Editing a nanobody against cingulin

The target is cingulin from Streptococcus sanguinis.

Target sequence: MLDRKERQKLDDAHDLRLKQFFRAEVILDSRMEEFEQHSHGLMEKVMEAFRAVPDASASPYLYKLEENLHDYRKEYNGMIDDILEQRYHENRSYYQKLDEK

Starting nanobody, numbered sequentially along the chain: QVQLVESGGGSVQAGGSLRLSCAASGTTFFILAMGWFRQAPGKEREGVAALFTDDGETYYADSVKGRFTVSLDNAKNTVYLQMNSLKPEDTALYYCAAGKLFVGDPLSPDNYEYWGQGTQVTVSA

All structures and binding effects here are computed predictions, not experimental findings.

Problem 1. Is binding tighter or looser after L32V, in the binder's CDR1 loop?

Solution. Looser, by prediction. The binder's L32 rests against the target's A24, and with valine the complex can no longer be modelled with confidence. Valine is also hydrophobic, but it is shorter and branches closer to the backbone, so it may not reach the surface that leucine covers. The starting sequence remains the working design.

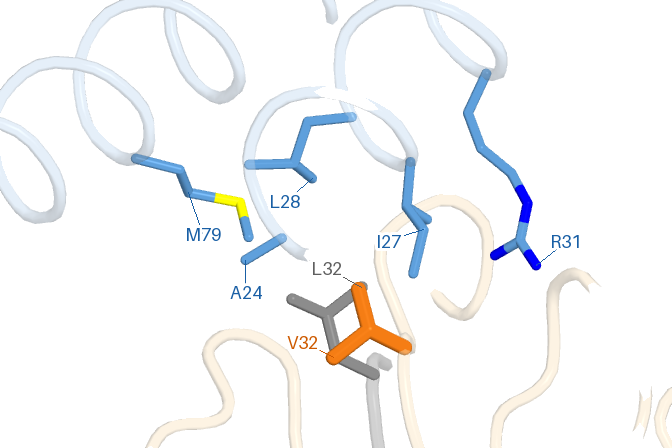
L32V is shown with target residues A24, I27, L28, R31 and M79, with the old side chain gray, the new one orange and the target's residues blue. Throughout, dashed lines are the polar contacts of just the one model drawn; the description keeps to bonds found in a majority of the models.

Problem 2. Is G104I, in the CDR3 loop, deleterious to binding of the target?

Solution. Yes, it is predicted to be deleterious. The binder's G104 only grazes the target's Q20, and the isoleucine variant has no reliable placement. A bulky, branched side chain may crowd this spot or restrict a backbone shape that glycine allows. G104 stays.

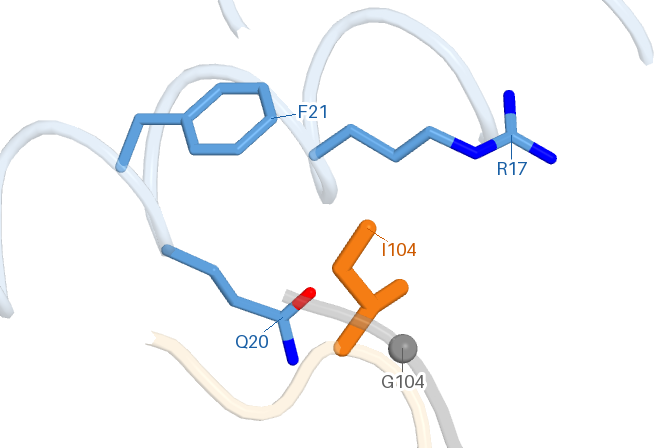
G104I is shown beside target residues R17, Q20 and F21.

Problem 3. If we swap in F29I, in CDR1, does the binder hold onto the target any differently?

Solution. Yes, it is expected to hold on better. Isoleucine keeps the backbone hydrogen bond to the target's R31 and the packing against R31, F35 and Y72, while the target's M32 now meets the binder's F30 instead. The binder's T27 gains packing and a hydrogen bond with the target's E75, although the binder's E57 loses its salt bridge to the target's R23. A smaller hydrophobic side chain seems to let its neighbours settle closer. F29I enters the working design.

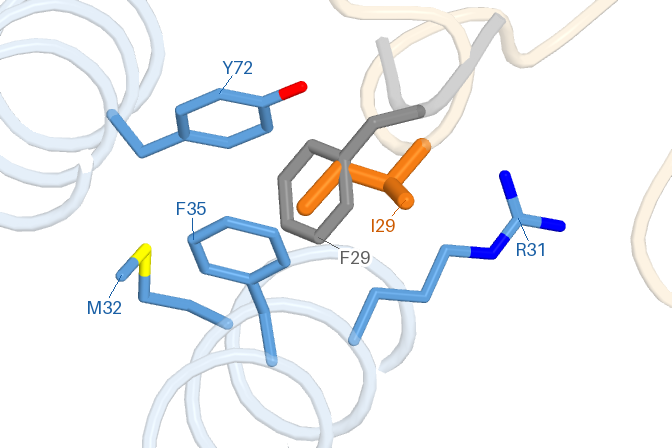
F29I is shown among target residues R31, M32, F35 and Y72.

Problem 4. How does G26M, in CDR1, change binding to the target?

Solution. It erodes predicted binding. Glycine lightly brushes the target's Y72, whereas methionine finds no lasting contact, and the binder's neighbouring T27 loses its hydrogen bond and packing with the target's E75. Glycine's flexibility may help to position that neighbour. The edit is dropped.

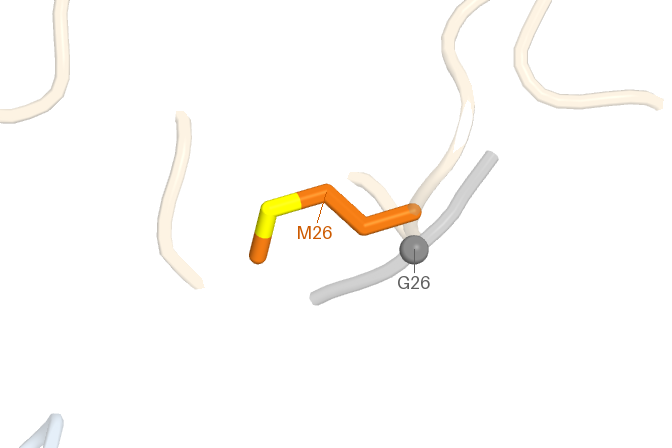
G26M is shown with no target residue close enough to draw.

Problem 5. Would F30Y, in CDR1, hurt how this binder sticks to the target?

Solution. Yes, it is predicted to hurt badly. The binder's F30 nestles among the target's M32, Y72, E75, Y76 and M79, and the tyrosine variant yields no dependable bound structure. Tyrosine adds only a hydroxyl, but a snug, largely hydrophobic site may offer that group neither room nor a hydrogen bond partner. F30 stays.

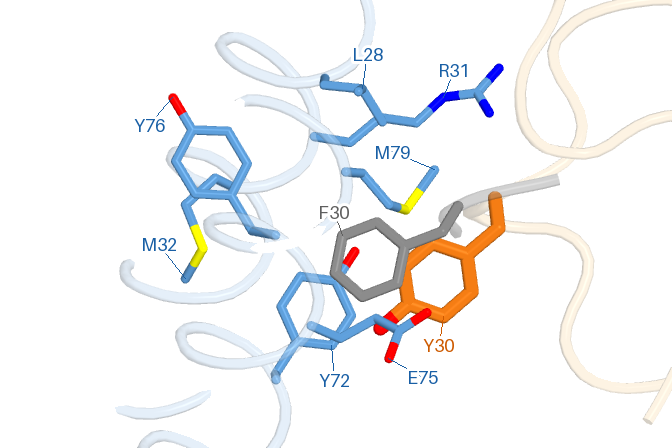
F30Y is shown with target residues including M32, Y72, E75, Y76 and M79.

Problem 6. Is binding tighter or looser after F30A?

Solution. Much looser, as computed. The alanine variant cannot be placed on the target with confidence, so its contacts are unknown. A methyl group presumably leaves empty most of the space that the ring fills among the target's methionines and tyrosines. The working design is unchanged.

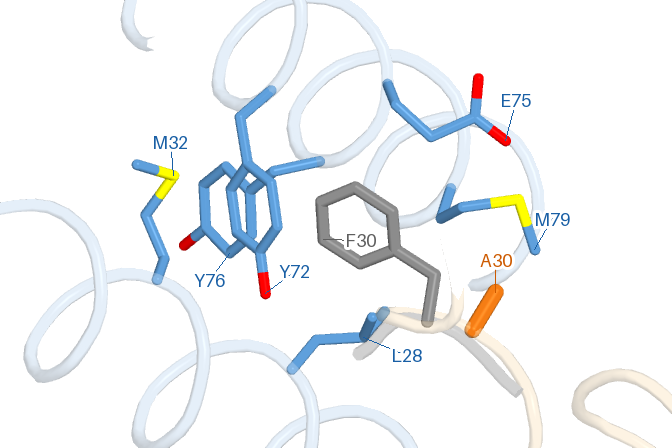
F30A is shown with target residues L28, M32, Y72, E75, Y76 and M79.

Problem 7. Is F30H deleterious to binding of the target?

Solution. Yes, severely so in the prediction. Again, no trustworthy arrangement of the complex emerges. Histidine keeps a flat ring, but a smaller and more polar one. Taken with tyrosine and alanine, this suggests that the site needs both the size and the nonpolar character of phenylalanine. F30 is kept.

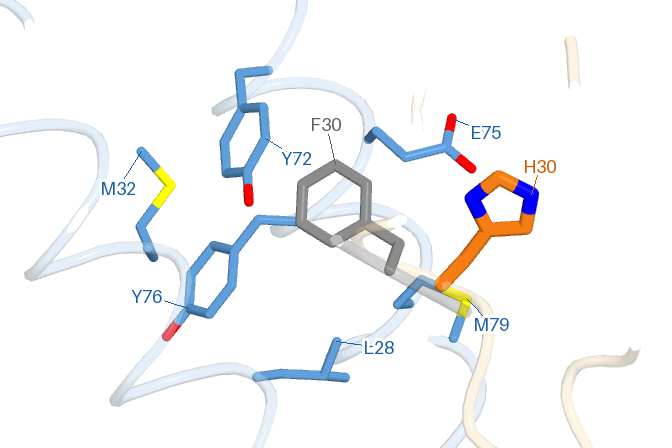
F30H is shown among target residues L28, M32, Y72, E75, Y76 and M79.

Problem 8. If we swap in F102L, in CDR3, does the binder hold on any differently?

Solution. Not really; the predicted hold is about the same. The binder's F102 lies against the target's F21, A24 and I83, while leucine merely skims Q20. Meanwhile the binder's L32 picks up the target's I27, and the binder's G104 makes a backbone hydrogen bond to the target's Q20. These gains may offset the lost packing. The edit is not carried forward.

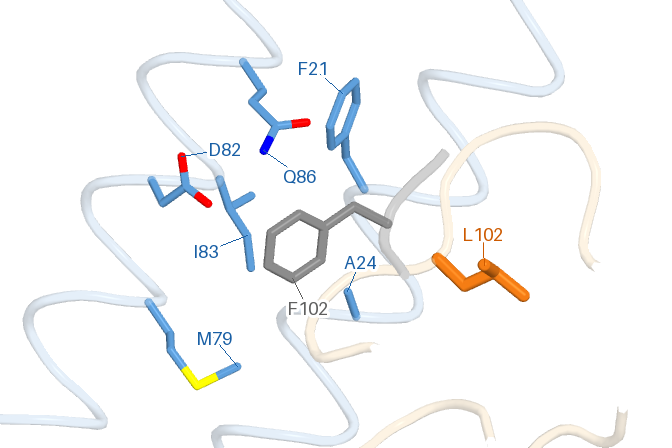
F102L is shown with target residues F21, A24, M79, D82, I83 and Q86.

Problem 9. Briefly, how does T27R, in CDR1, change binding to the target?

Solution. It boosts predicted binding. Threonine touches the target's Y72 and E75 and hydrogen bonds to the latter. Arginine still meets Y72, reaches D71 as well, and forms salt bridges with both D71 and E75. Its long, positively charged side chain suits these two acidic residues, about a helical turn apart, which probably explains the gain. Elsewhere, the binder's F102 gains contact with the target's D82, and the binder's F30 loses the target's M32. T27R joins F29I in the working design.

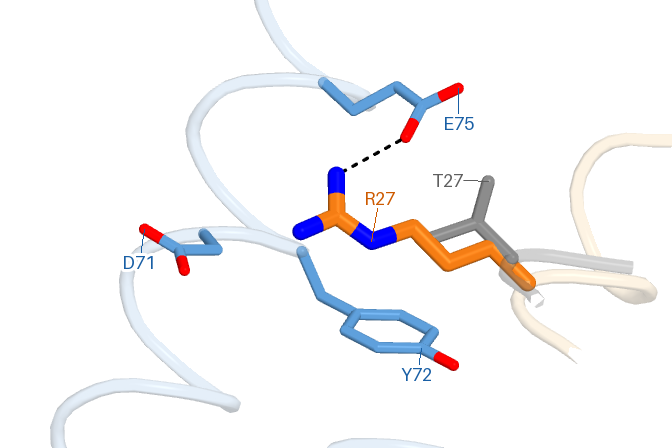
T27R is shown beside target residues D71, Y72 and E75.

Problem 10. Would D54Y, in the CDR2 loop, hurt how this binder sticks to the target?

Solution. No, it is actually predicted to help. Aspartate forms a salt bridge with the target's R23 and touches I27, whereas tyrosine spreads across Q20, R23, A24 and I27. Covering more of this helical surface plausibly outweighs the lost charge pair.

Other contacts shift too. The binder's I29 gains the target's M32, and the binder's L32 trades the target's A24 for M79. The binder's T53 loses a backbone hydrogen bond to the target's R31, and the binder's D55 loses a salt bridge to the target's R23. The working design becomes T27R + F29I + D54Y.

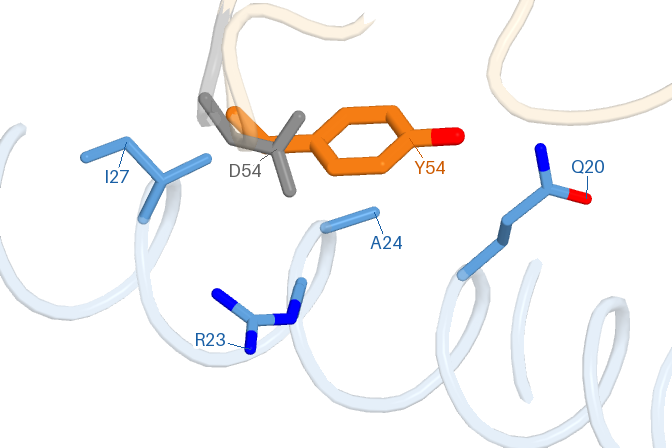
D54Y is shown with target residues Q20, R23, A24 and I27, with the old binder laid onto the new pose.

Problem 11. Is binding tighter or looser after G26P, in CDR1?

Solution. Looser, as modelled. Proline gives up glycine's faint touch on the target's Y72 and makes no stable contact of its own. The binder's R27 loses its salt bridge to the target's D71, although the binder's Y54 gains a hydrogen bond to the target's Q20. Both methionine and proline thus disturb the next residue along, which supports the idea that glycine lets the loop position it. G26 stays.

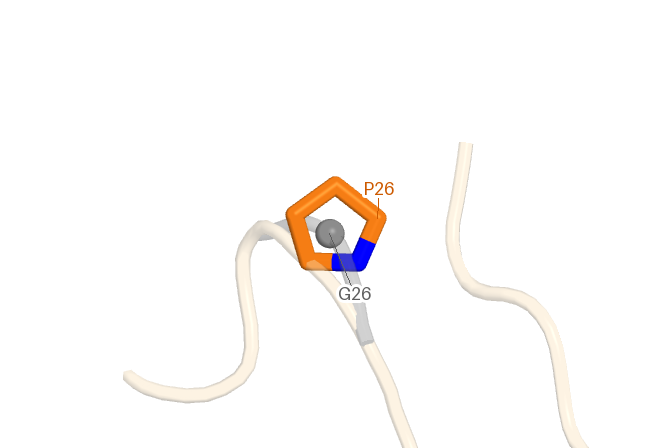
G26P is shown with no target residue near enough to appear.

Problem 12. Is F102N, in CDR3, deleterious to binding of the target?

Solution. No, it is predicted to be neutral. By this step the binder's F102 contacts the target's F21, A24, D82, I83 and Q86, and asparagine keeps only F21. Nothing is gained elsewhere, so the contacts do not explain why the loss is tolerated. The working design keeps F102.

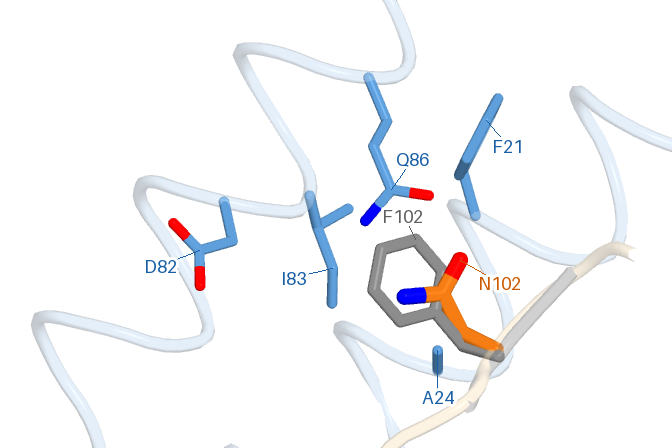
F102N is shown with target residues F21, A24, D82, I83 and Q86.

Problem 13. If we swap in F102V, does the binder hold on any differently?

Solution. Not really; the computed hold is much as before. Valine gives up the ring's packing and only brushes the target's Q20. The binder's L32, T53 and D55 recover their earlier contacts with the target's A24, R31 and R23, respectively. Against that, the binder's I29 leaves the target's M32, and the binder's Y54 and V103 leave the target's Q20. These shifts may roughly cancel. The edit is set aside.

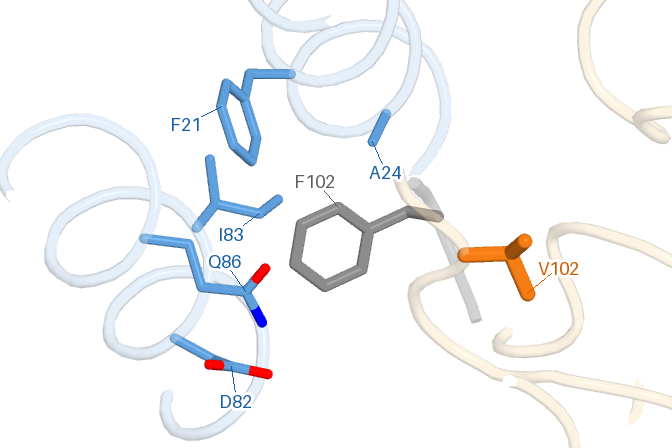
F102V is shown beside target residues F21, A24, D82, I83 and Q86.

Problem 14. In short, how does F102K change binding to the target?

Solution. It leaves predicted binding about as it is. Like the ring, lysine's long side chain lies against the target's F21, A24 and I83, and its charged tip adds a salt bridge with D82. The binder's V103 also gains the target's R17. The new charge pair brings no clear benefit, perhaps because both charges must shed water to meet. F102 remains.

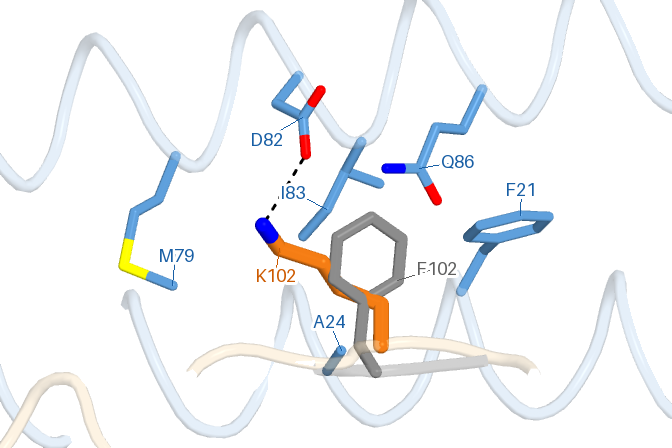
F102K is shown with target residues F21, A24, M79, D82, I83 and Q86.

Problem 15. Would F30I, in CDR1, hurt how this binder sticks to the target?

Solution. Yes, it is expected to hurt a great deal. Phenylalanine contacts the target's Y72, E75, Y76 and M79, while isoleucine keeps only M79 and meets I27 and L28 instead. The binder's I29 trades the target's M32 for Y76, and the binder's R27 loses its packing with the target's Y72 and its salt bridge to E75. Hydrophobicity alone appears insufficient, and the flat ring may be what seats this stretch of the loop. The edit is dropped.

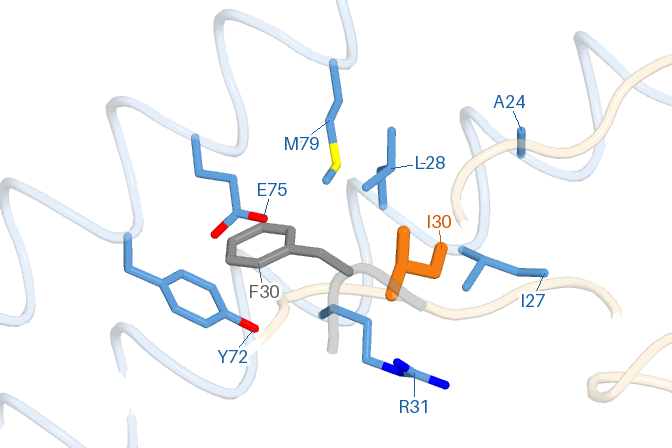
F30I is shown with target residues including I27, L28, Y72, E75 and M79.

Problem 16. Is binding tighter or looser after K100G, in CDR3?

Solution. Neither, really, according to the prediction. Lysine forms a salt bridge with the target's E75 and leans on M79, whereas glycine scarcely reaches M79. The binder's Y54 gains a hydrogen bond to the target's Q20, and the binder's D55 a salt bridge to the target's R23. These may compensate, or lysine may add little when the binder's R27 already pairs with E75. K100 stays.

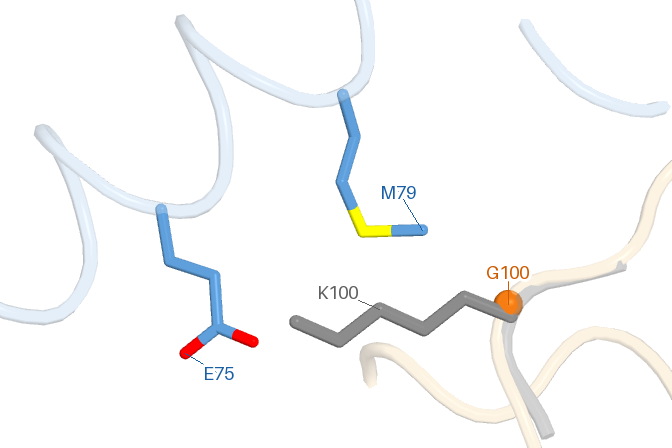
K100G is shown beside target residues E75 and M79.

The best design overall is T27R + F29I + D54Y, which has a confidently modelled interface and is predicted to bind far better than the starting nanobody.

Final sequence: QVQLVESGGGSVQAGGSLRLSCAASGRTIFILAMGWFRQAPGKEREGVAALFTYDGETYYADSVKGRFTVSLDNAKNTVYLQMNSLKPEDTALYYCAAGKLFVGDPLSPDNYEYWGQGTQVTVSA

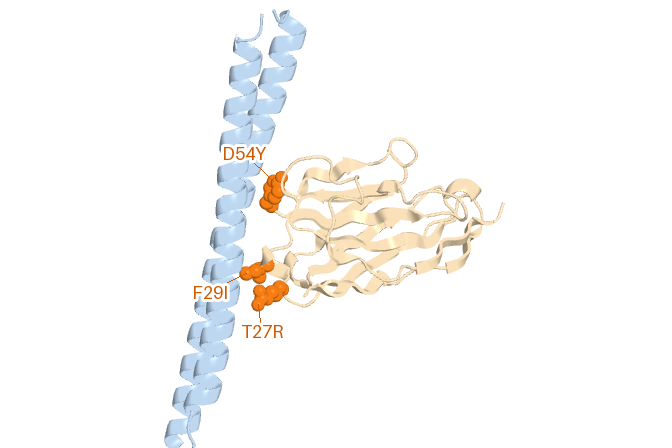
The whole final complex is shown with the target pale blue, the binder pale orange and the side chains that differ from the start as orange spheres.

Against this helical target surface, the predictions favor a binder anchored through CDR1. Above all, they favor phenylalanine at binder position 30, facing the target's Y72, E75, Y76 and M79. Arginine at 27 suits the target's acidic D71 and E75, and isoleucine at 29 suits its R31, M32, F35 and Y72. In CDR2, tyrosine is preferred to aspartate at 54, where it covers the target's Q20, R23, A24 and I27. The final model also holds the target's R31 through hydrogen bonds from the binder's I29, I31 and T53.

The predictions argue against replacing the binder's F30, even with a similar ring, against shortening L32 to valine, and against the bulkier or stiffer residues tried at G26 and G104. Binder positions 100 and 102 tolerate every edit tried, so a residue can make convincing contacts without being essential to predicted binding.